Substitutions in an antibody Fv against a Verrucomicrobiota ABM domain protein

The starting design is an antibody Fv that sits over a loop and neighbouring helices of its target, an ABM domain-containing protein from Verrucomicrobiota. All structures and binding outcomes here are computed estimates, and none has been measured.

Target: MSQPAVSIHPYFKVHPGKLEAARALLPKFVEKTTSEPGCVFYEFTIHGDVVFCREAYTNAEGALAHLQNVGDILAEMLKLSDLIRLELHGPEQELEKLQGPLADLKPEWFVYETGLRK

Starting design: VH: QVQLQQPGADLVRPGVSVKLSCKASGYTFTDGSMNWVKQRPGQGLEWIGMIIFLIGKERLSQKFKDKATLTVDKSSSTAYMQLSSPTSEDSAVYYCARSGGGGATMGYWGQGTLVTVSA VL: DIVLTQSPASLTVSLGQRATISCRASKSVRDGNIDELEWYQQKPGQPPKLLIYRASNLASGIPARFSGSGSRTDFTLTINPVEADDVATYYCQQGKEYPLTFGGGTKLEIK

This is the structural model for those sequences.
């Protein structure tokens, strides 16, 4: 069943002087994520002092499993940066499962409308 | 039924760190966060901070950044707040409080722990 | 930080009359289409008790004589009619931004 993915889009604004330390964490995130069967794609991009992740999971359970799996590395990243924006995209039913665990991060919720996947 | 259990009182010597507990029952622990609120005798309510259960991330008001440390023990469904280097200004009732599943609405409150910092 | 200013600081009303408590925010507490403004009742020796959430929604188990209104920066808690059990201090709280903040409180007395 090909369903729209659940995607997470964090924006980490890196503290002054900490960019090299933050960049050093990114390969560790990628390696830890390799084992996740629910991960569809997982890609970091950088704009100035903002580290962004393009990441998608088959469903809400995959997204939650990811956050548990990388929790220690995420804690290190949050010592080096502020999470200035968080977006969660996906089908409404899947996003509802994320409300309890993630609402206190005050994400922007983007409910799936339409799309194309090849 | 959600319940938050706190010890009723704690007598603390100045400079000796104290760790307050808040044991939760009646729901799945991984949802939401725990808030901590200070109330000095005869005074209003002051938000200290919160901790998000899933990722263990604390958020503290600036006033408490160097005073309080928030932690959770998921295995016992217990949230903790440690006060470092207590002074008489830290004598207060400390509440834990939370929503039913997430959010800033504090629908569930513990009974509070009265912390008295002796001179 | 969003500062919440409650007025009055205290009020005295007769049983059966209407009490009105104001909460004004230094900045809008609206997040999307939702006003993140809560009202609590606190009696001496007790923890706060949720009365109204998101400006106007009555919390479970709270009598209908409590109501909330307002939006963005100006909010009102109304108690009508006032009963003896309503002697307490009332607090507003915003959930729009961290740090979460409370109003200074309003003490309600009878007579």

Numbering runs sequentially along each chain, rather than following an antibody scheme. In CDR-H1, heavy-chain Asp31 rests against target Gly100 and Pro101, and heavy-chain Gly32 makes a backbone-to-backbone hydrogen bond with target Gly100. Heavy-chain Ser33 and Gly103 hydrogen-bond to target Asp104. In CDR-H2, heavy-chain Met50, Ile52, Leu54, Ile55 and Lys57 together cover target Leu67, Gln68, Leu78, Asp104 and Leu105. Light-chain Gly95 and Tyr98, in CDR-L3, meet target Asp104 and Lys106. This design is the current lead at the outset.

Mutant 1. If heavy-chain p.Leu54Tyr is tested, it is expected to come out far behind the current lead. The leucine lies against target Leu67 and Gln68 on a helix, whereas the tyrosine mutant cannot be placed reliably. A broad, rigid ring may fit this spot less well than a compact aliphatic side chain.

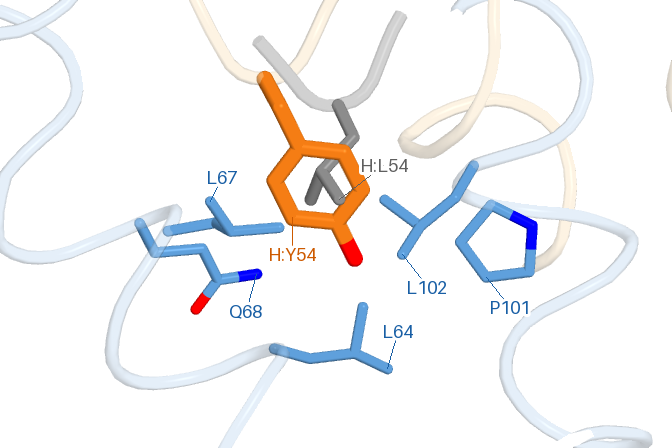
Heavy-chain p.Leu54Tyr near target Leu67 and Gln68, with the old side chain gray, the new one orange and target residues blue. Here and below, any dashes link polar atoms that lie close in one sampled model; some don't hold up in repeat predictions, and the text doesn't count them.

Mutant 2. Predicted binding strength for heavy-chain p.Ile52Gly is much lower than for the current lead. Ile52 touches target Asp104 and Leu105, and with glycine no dependable binding arrangement emerges. Removing the side chain probably leaves a hydrophobic gap and loosens CDR-H2.

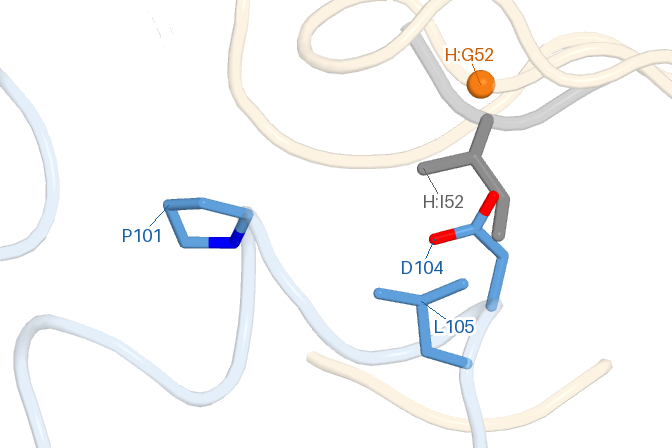
Heavy-chain p.Ile52Gly beside target Pro101, Asp104 and Leu105.

Mutant 3. The change is heavy-chain p.Gly32Asn with p.Ala104Glu, and the computed verdict is destabilizing for binding. Gly32 bonds to the backbone of target Gly100, and Ala104, in CDR-H3, grazes target Asp104; neither replacement keeps a steady contact. The Fv shifts, heavy-chain Asp31 leaves target Gly100, and heavy-chain Ser33 and Gly103 lose their backbone bonds to target Asp104. Glutamate near that aspartate could be repulsive, but the two substitutions cannot be judged separately.

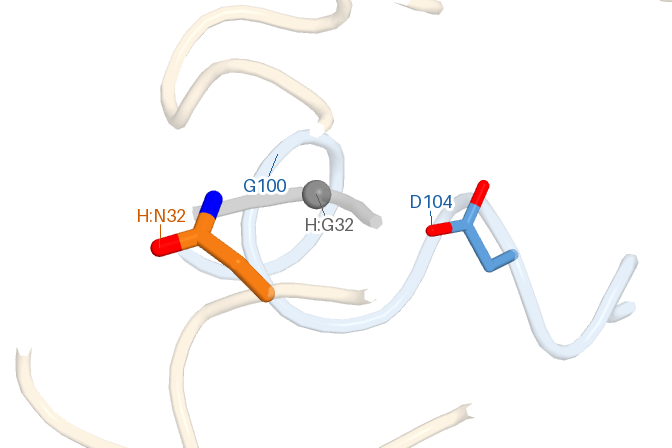
Heavy-chain p.Gly32Asn with target Gly100 and Asp104.

Mutant 4. Heavy-chain p.Gly32Ser is predicted to finish well behind the current lead. The glycine's backbone bond to target Gly100 gives way to a complex of uncertain geometry. The contacts do not explain why so small an addition costs so much.

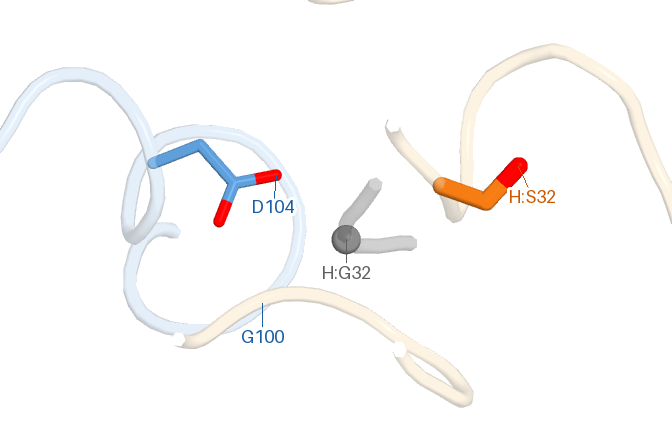
Heavy-chain p.Gly32Ser with target Gly100 and Asp104.

Mutant 5. With heavy-chain p.Gly32Arg and p.Leu54Ser plus light-chain p.Gly95Asp, modelled binding strength seems about level with the current lead. Arg32 leans on target Gly100 in place of the backbone bond. Ser54 gives up the leucine's contacts with target Leu67 and Gln68 but touches target Pro101 and bonds to its backbone. Asp95 keeps the backbone bond to target Lys106 and adds a salt bridge, while coming close to the like charge of target Asp104. The three heavy-chain contacts lost at Asp31, Ser33 and Gly103 in mutant 3 disappear again. Gains and losses plausibly cancel, and the lead stands.

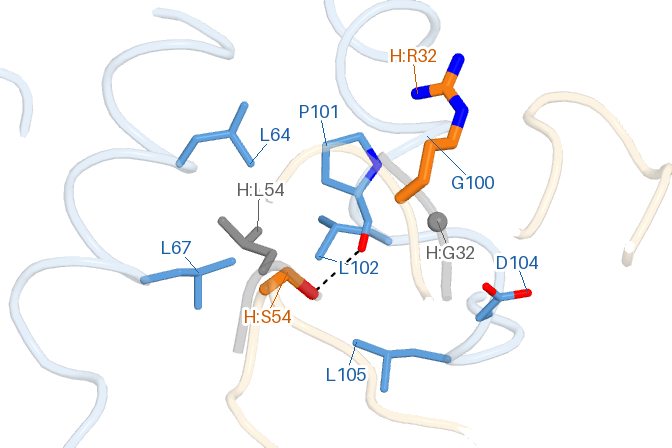
Heavy-chain p.Leu54Ser and p.Gly32Arg near target Leu67, Gly100, Pro101 and Asp104.

Mutant 6. For heavy-chain p.Leu54Asp, the predicted verdict is strongly destabilizing for binding. The leucine's fit against target Leu67 and Gln68 is replaced by no trustworthy placement. Neutral serine is accommodated here in mutant 5, albeit with other substitutions, so the likely difficulty is stripping water from a charge beside a largely nonpolar surface.

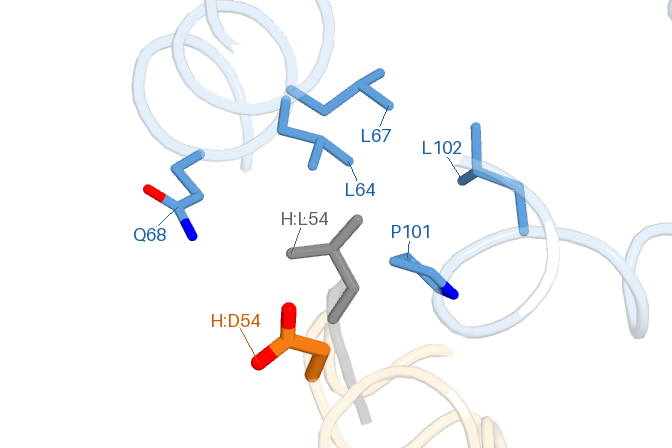
Heavy-chain p.Leu54Asp laid onto the earlier design's pose, near target Leu64, Leu67 and Gln68.

Mutant 7. If heavy-chain p.Asp31Lys is tested, the prediction is that it trails the current lead. Asp31 lies against target Gly100 and Pro101, while the lysine mutant has no well-defined position on the target. No salt bridge is lost, so the contacts leave the cost of this charge reversal unexplained.

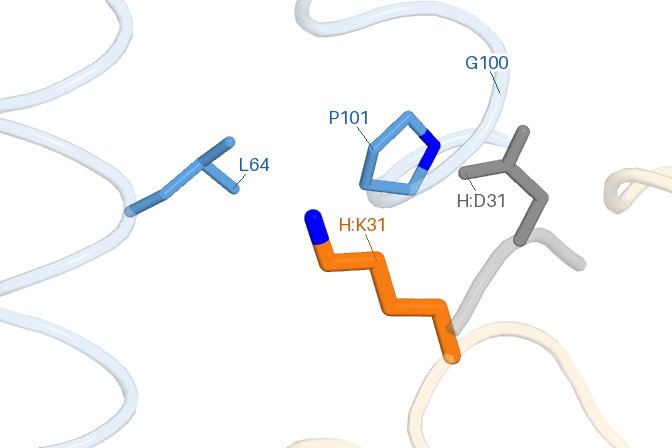
Heavy-chain p.Asp31Lys near target Leu64, Gly100 and Pro101.

Mutant 8. Expected binding strength for heavy-chain p.Ser33His, p.Ile55Tyr and p.Gly103Arg together is far below the current lead's. Ser33 and Gly103 bond to target Asp104, and Ile55 touches target Leu105; after substitution the complex cannot be modelled with confidence. All three replacements are larger, which suggests crowding, though none can be singled out.

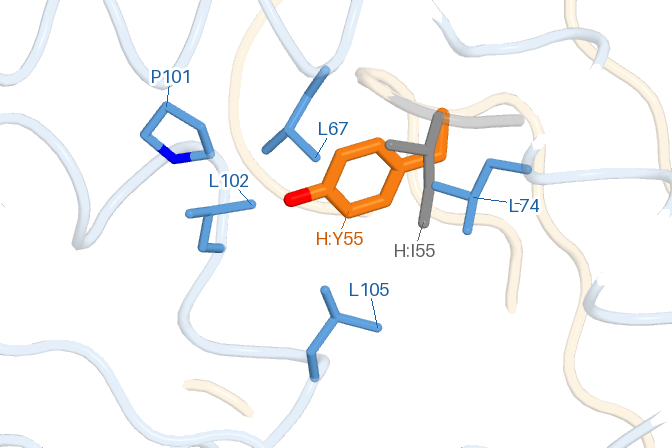
Heavy-chain p.Ile55Tyr laid onto the earlier design's pose, near target Leu67, Leu74 and Leu105.

Mutant 9. The change is light-chain p.Gly32Gln, and the computed verdict is stabilizing for binding. This CDR-L1 glycine has no lasting target contact, whereas glutamine hydrogen-bonds to the backbone of target Pro107 and Trp109. Its length and amide group apparently let it reach unused backbone where the loop enters a strand. Heavy-chain Leu54 also gains target Leu102, although heavy-chain Ser33 loses its backbone bond to target Asp104. This mutant becomes the current lead.

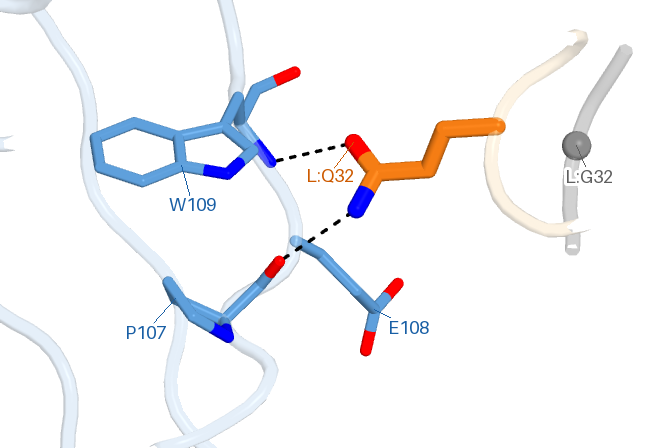
Light-chain p.Gly32Gln beside target Pro107, Glu108 and Trp109.

Mutant 10. Light-chain p.Asp31Tyr is expected to come out roughly level with the current lead. The aspartate only brushes target Lys106; tyrosine lies along it and bonds to the backbone of target Lys106 and Pro107. The extra contacts bring no evident gain, perhaps because a weak attraction between aspartate and lysine is surrendered. The substitution is not kept.

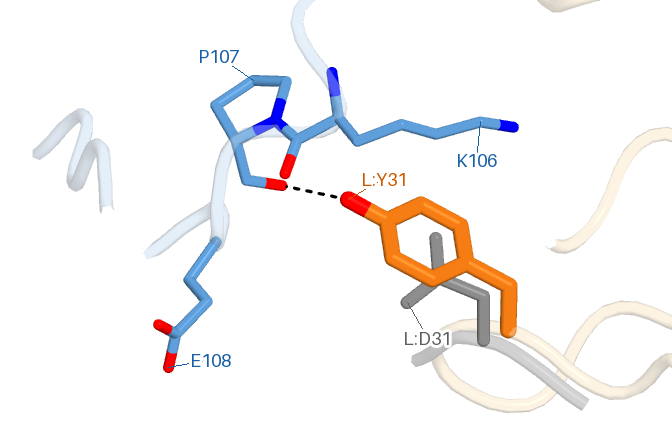
Light-chain p.Asp31Tyr beside target Lys106, Pro107 and Glu108.

Mutant 11. Predicted binding strength for heavy-chain p.Gly101Thr with light-chain p.Asp31Tyr is about the same as for the current lead. Gly101, in CDR-H3, skims target Gln99 and Gly100, and threonine settles against the latter. Tyr31 repeats its contacts from mutant 10, and light-chain Gln32 now rests on target Trp109. Since tyrosine alone is also level, threonine appears to add little. The lead is unchanged.

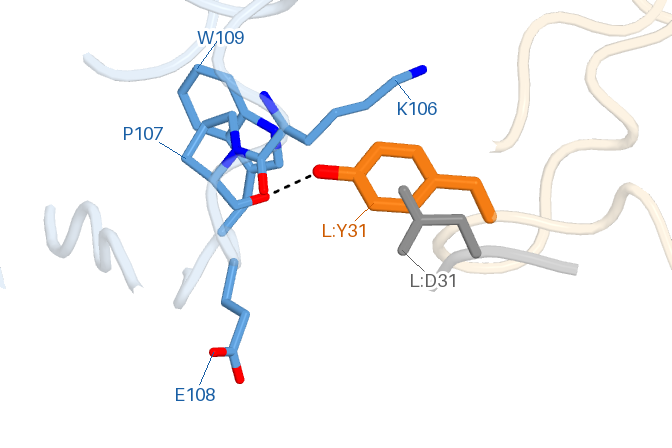
Light-chain p.Asp31Tyr with target Lys106, Pro107, Glu108 and Trp109.

Mutant 12. The change is heavy-chain p.Gly32Phe, p.Gly103Ser and p.Gly107Ala, with a modelled verdict of stabilizing for binding. Phe32 trades the backbone bond to target Gly100 for contact against that residue, whose lack of a side chain may suit a flat ring. Ser103 loses the glycine's bond to target Asp104, and position 107 has no steady contact before or after. Heavy-chain Ser33 gains close contact with target Asp104. Replacing three glycines could also stiffen the loops, but no single substitution can take the credit. All three carry forward in the current lead.

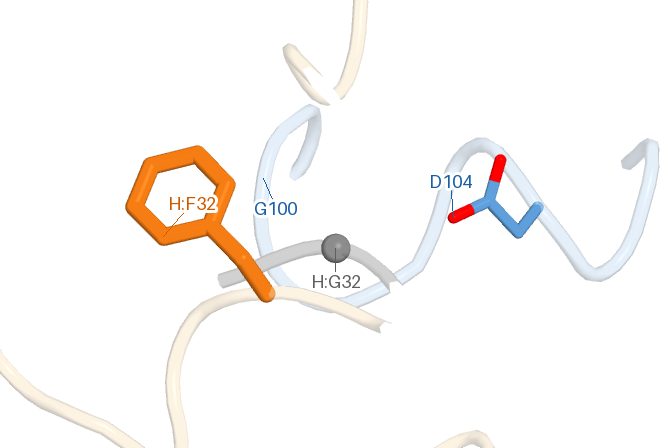
Heavy-chain p.Gly32Phe with target Gly100 and Asp104.

Mutant 13. If heavy-chain p.Ile55Val and p.Gly102Thr are tested with light-chain p.Tyr98Trp, they are predicted to fall behind the current lead. Val55 keeps the isoleucine's partners, target Leu74 and Leu105. Thr102 presses against target Gln99, where glycine only skirts that residue and target Ala103. Trp98 still touches target Lys106 but lacks the tyrosine's hydrogen bond to the backbone of target Asp104. That missing bond is a plausible cause, though it is not isolated.

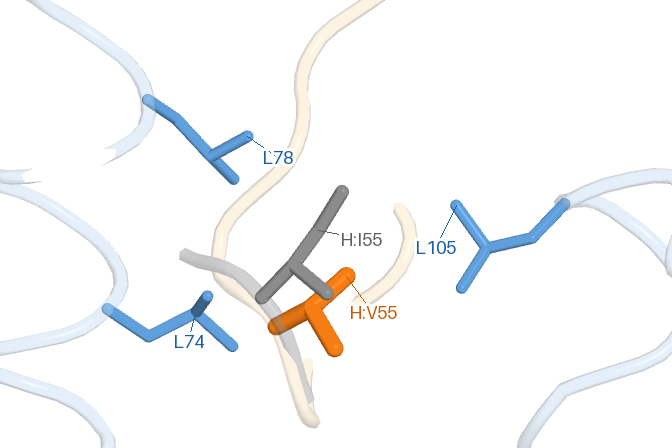
Heavy-chain p.Ile55Val beside target Leu74, Leu78 and Leu105.

Mutant 14. For heavy-chain p.Met50Asn with p.Ile52His, computed binding strength is much lower than for the current lead. Both original residues touch target Asp104, and neither replacement does. Asn50 has no steady partner, while His52 keeps target Leu105 and bonds to the backbone of target Pro101. The new bond seemingly cannot make up for the lost nonpolar cover.

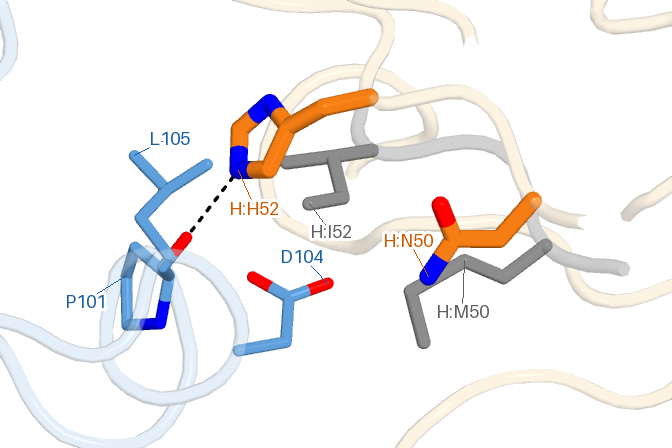
Heavy-chain p.Ile52His and p.Met50Asn near target Pro101, Asp104 and Leu105.

Mutant 15. The change is heavy-chain p.Ala104Pro with light-chain p.Asp31Tyr, and the predicted verdict is stabilizing for binding. Neither alanine nor proline holds a steady target contact, but nearby heavy-chain Gly102 gains a backbone bond to target Asp104. Tyr31 again turns a glancing contact into a close fit with target Lys106 and bonds to the backbone there and at target Pro107. Proline may help by shaping CDR-H3, yet it is never tried alone, and tyrosine's level results come from an earlier lead. Both substitutions join the current lead.

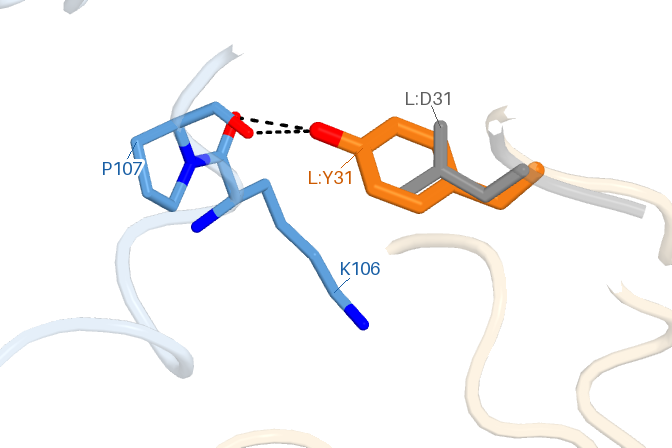
Light-chain p.Asp31Tyr beside target Lys106 and Pro107.

Mutant 16. Heavy-chain p.Asp31Asn, p.Leu54Phe and p.Gly101Thr together are expected to come out far behind the current lead. Asn31 meets target Pro101, which the aspartate by now only grazes. Phe54 keeps target Leu67 and Leu102, drops Gln68 and adds Leu64 and Pro101. Thr101 retains just a faint touch on target Gly100, out of the glycine's several. Light-chain Lys96 gains a backbone bond to target Lys106, but heavy-chain Ile52 and Gly102 lose target Asp104, and heavy-chain Ile55 loses target Leu105. A ring displacing its neighbours would agree with mutant 1, though the other substitutions may contribute.

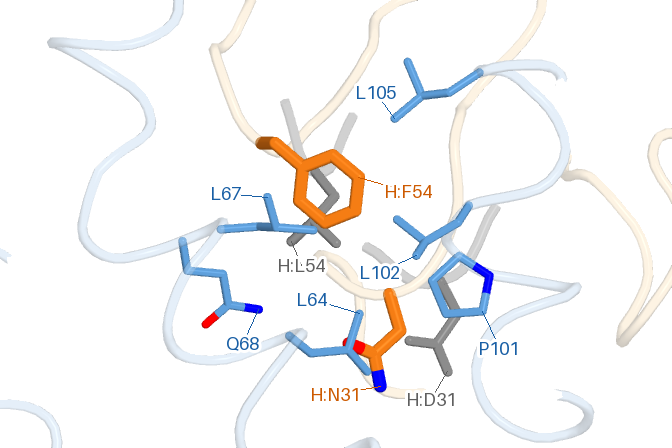
Heavy-chain p.Leu54Phe and p.Asp31Asn near target Leu64, Leu67, Gln68, Pro101 and Leu102.

The best design overall is mutant 15, carrying heavy-chain p.Gly32Phe, p.Gly103Ser, p.Ala104Pro and p.Gly107Ala with light-chain p.Asp31Tyr and p.Gly32Gln. It is predicted to bind far better than the starting design, with moderate confidence in the modelled interface.

Final design: VH: QVQLQQPGADLVRPGVSVKLSCKASGYTFTDFSMNWVKQRPGQGLEWIGMIIFLIGKERLSQKFKDKATLTVDKSSSTAYMQLSSPTSEDSAVYYCARSGGGSPTMAYWGQGTLVTVSA VL: DIVLTQSPASLTVSLGQRATISCRASKSVRYQNIDELEWYQQKPGQPPKLLIYRASNLASGIPARFSGSGSRTDFTLTINPVEADDVATYYCQQGKEYPLTFGGGTKLEIK

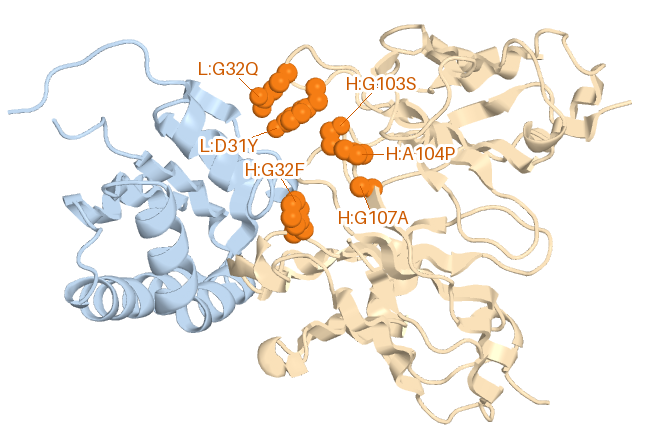
The whole final complex, with the target pale blue, the binder pale orange and side chains that differ from the start as orange spheres.

Against this target, the predictions favor aliphatic side chains at heavy-chain Ile52, Leu54 and Ile55, facing target Leu67, Leu74, Leu102 and Leu105. They favor surrounding target Asp104 with nonpolar cover from heavy-chain Met50 and Ile52, and with hydrogen bonds from small heavy-chain residues (Ser33, Ser99 and Gly102) and light-chain Tyr98. Target Lys106 and Pro107 suit neutral hydrogen-bonding partners: light-chain Gly95, Tyr31 and Gln32, the last being the only substitution that helps on its own. Phenylalanine at heavy-chain 32 and fewer glycines in CDR-H3 are supported only in combination.

The predictions argue against an aromatic ring or a negative charge at heavy-chain 54, glycine at heavy-chain 52, lysine at heavy-chain 31 and serine at heavy-chain 32. Less certainly, they disfavor polar replacements at heavy-chain 50 and 52, and bulky residues crowding target Asp104 and Leu105.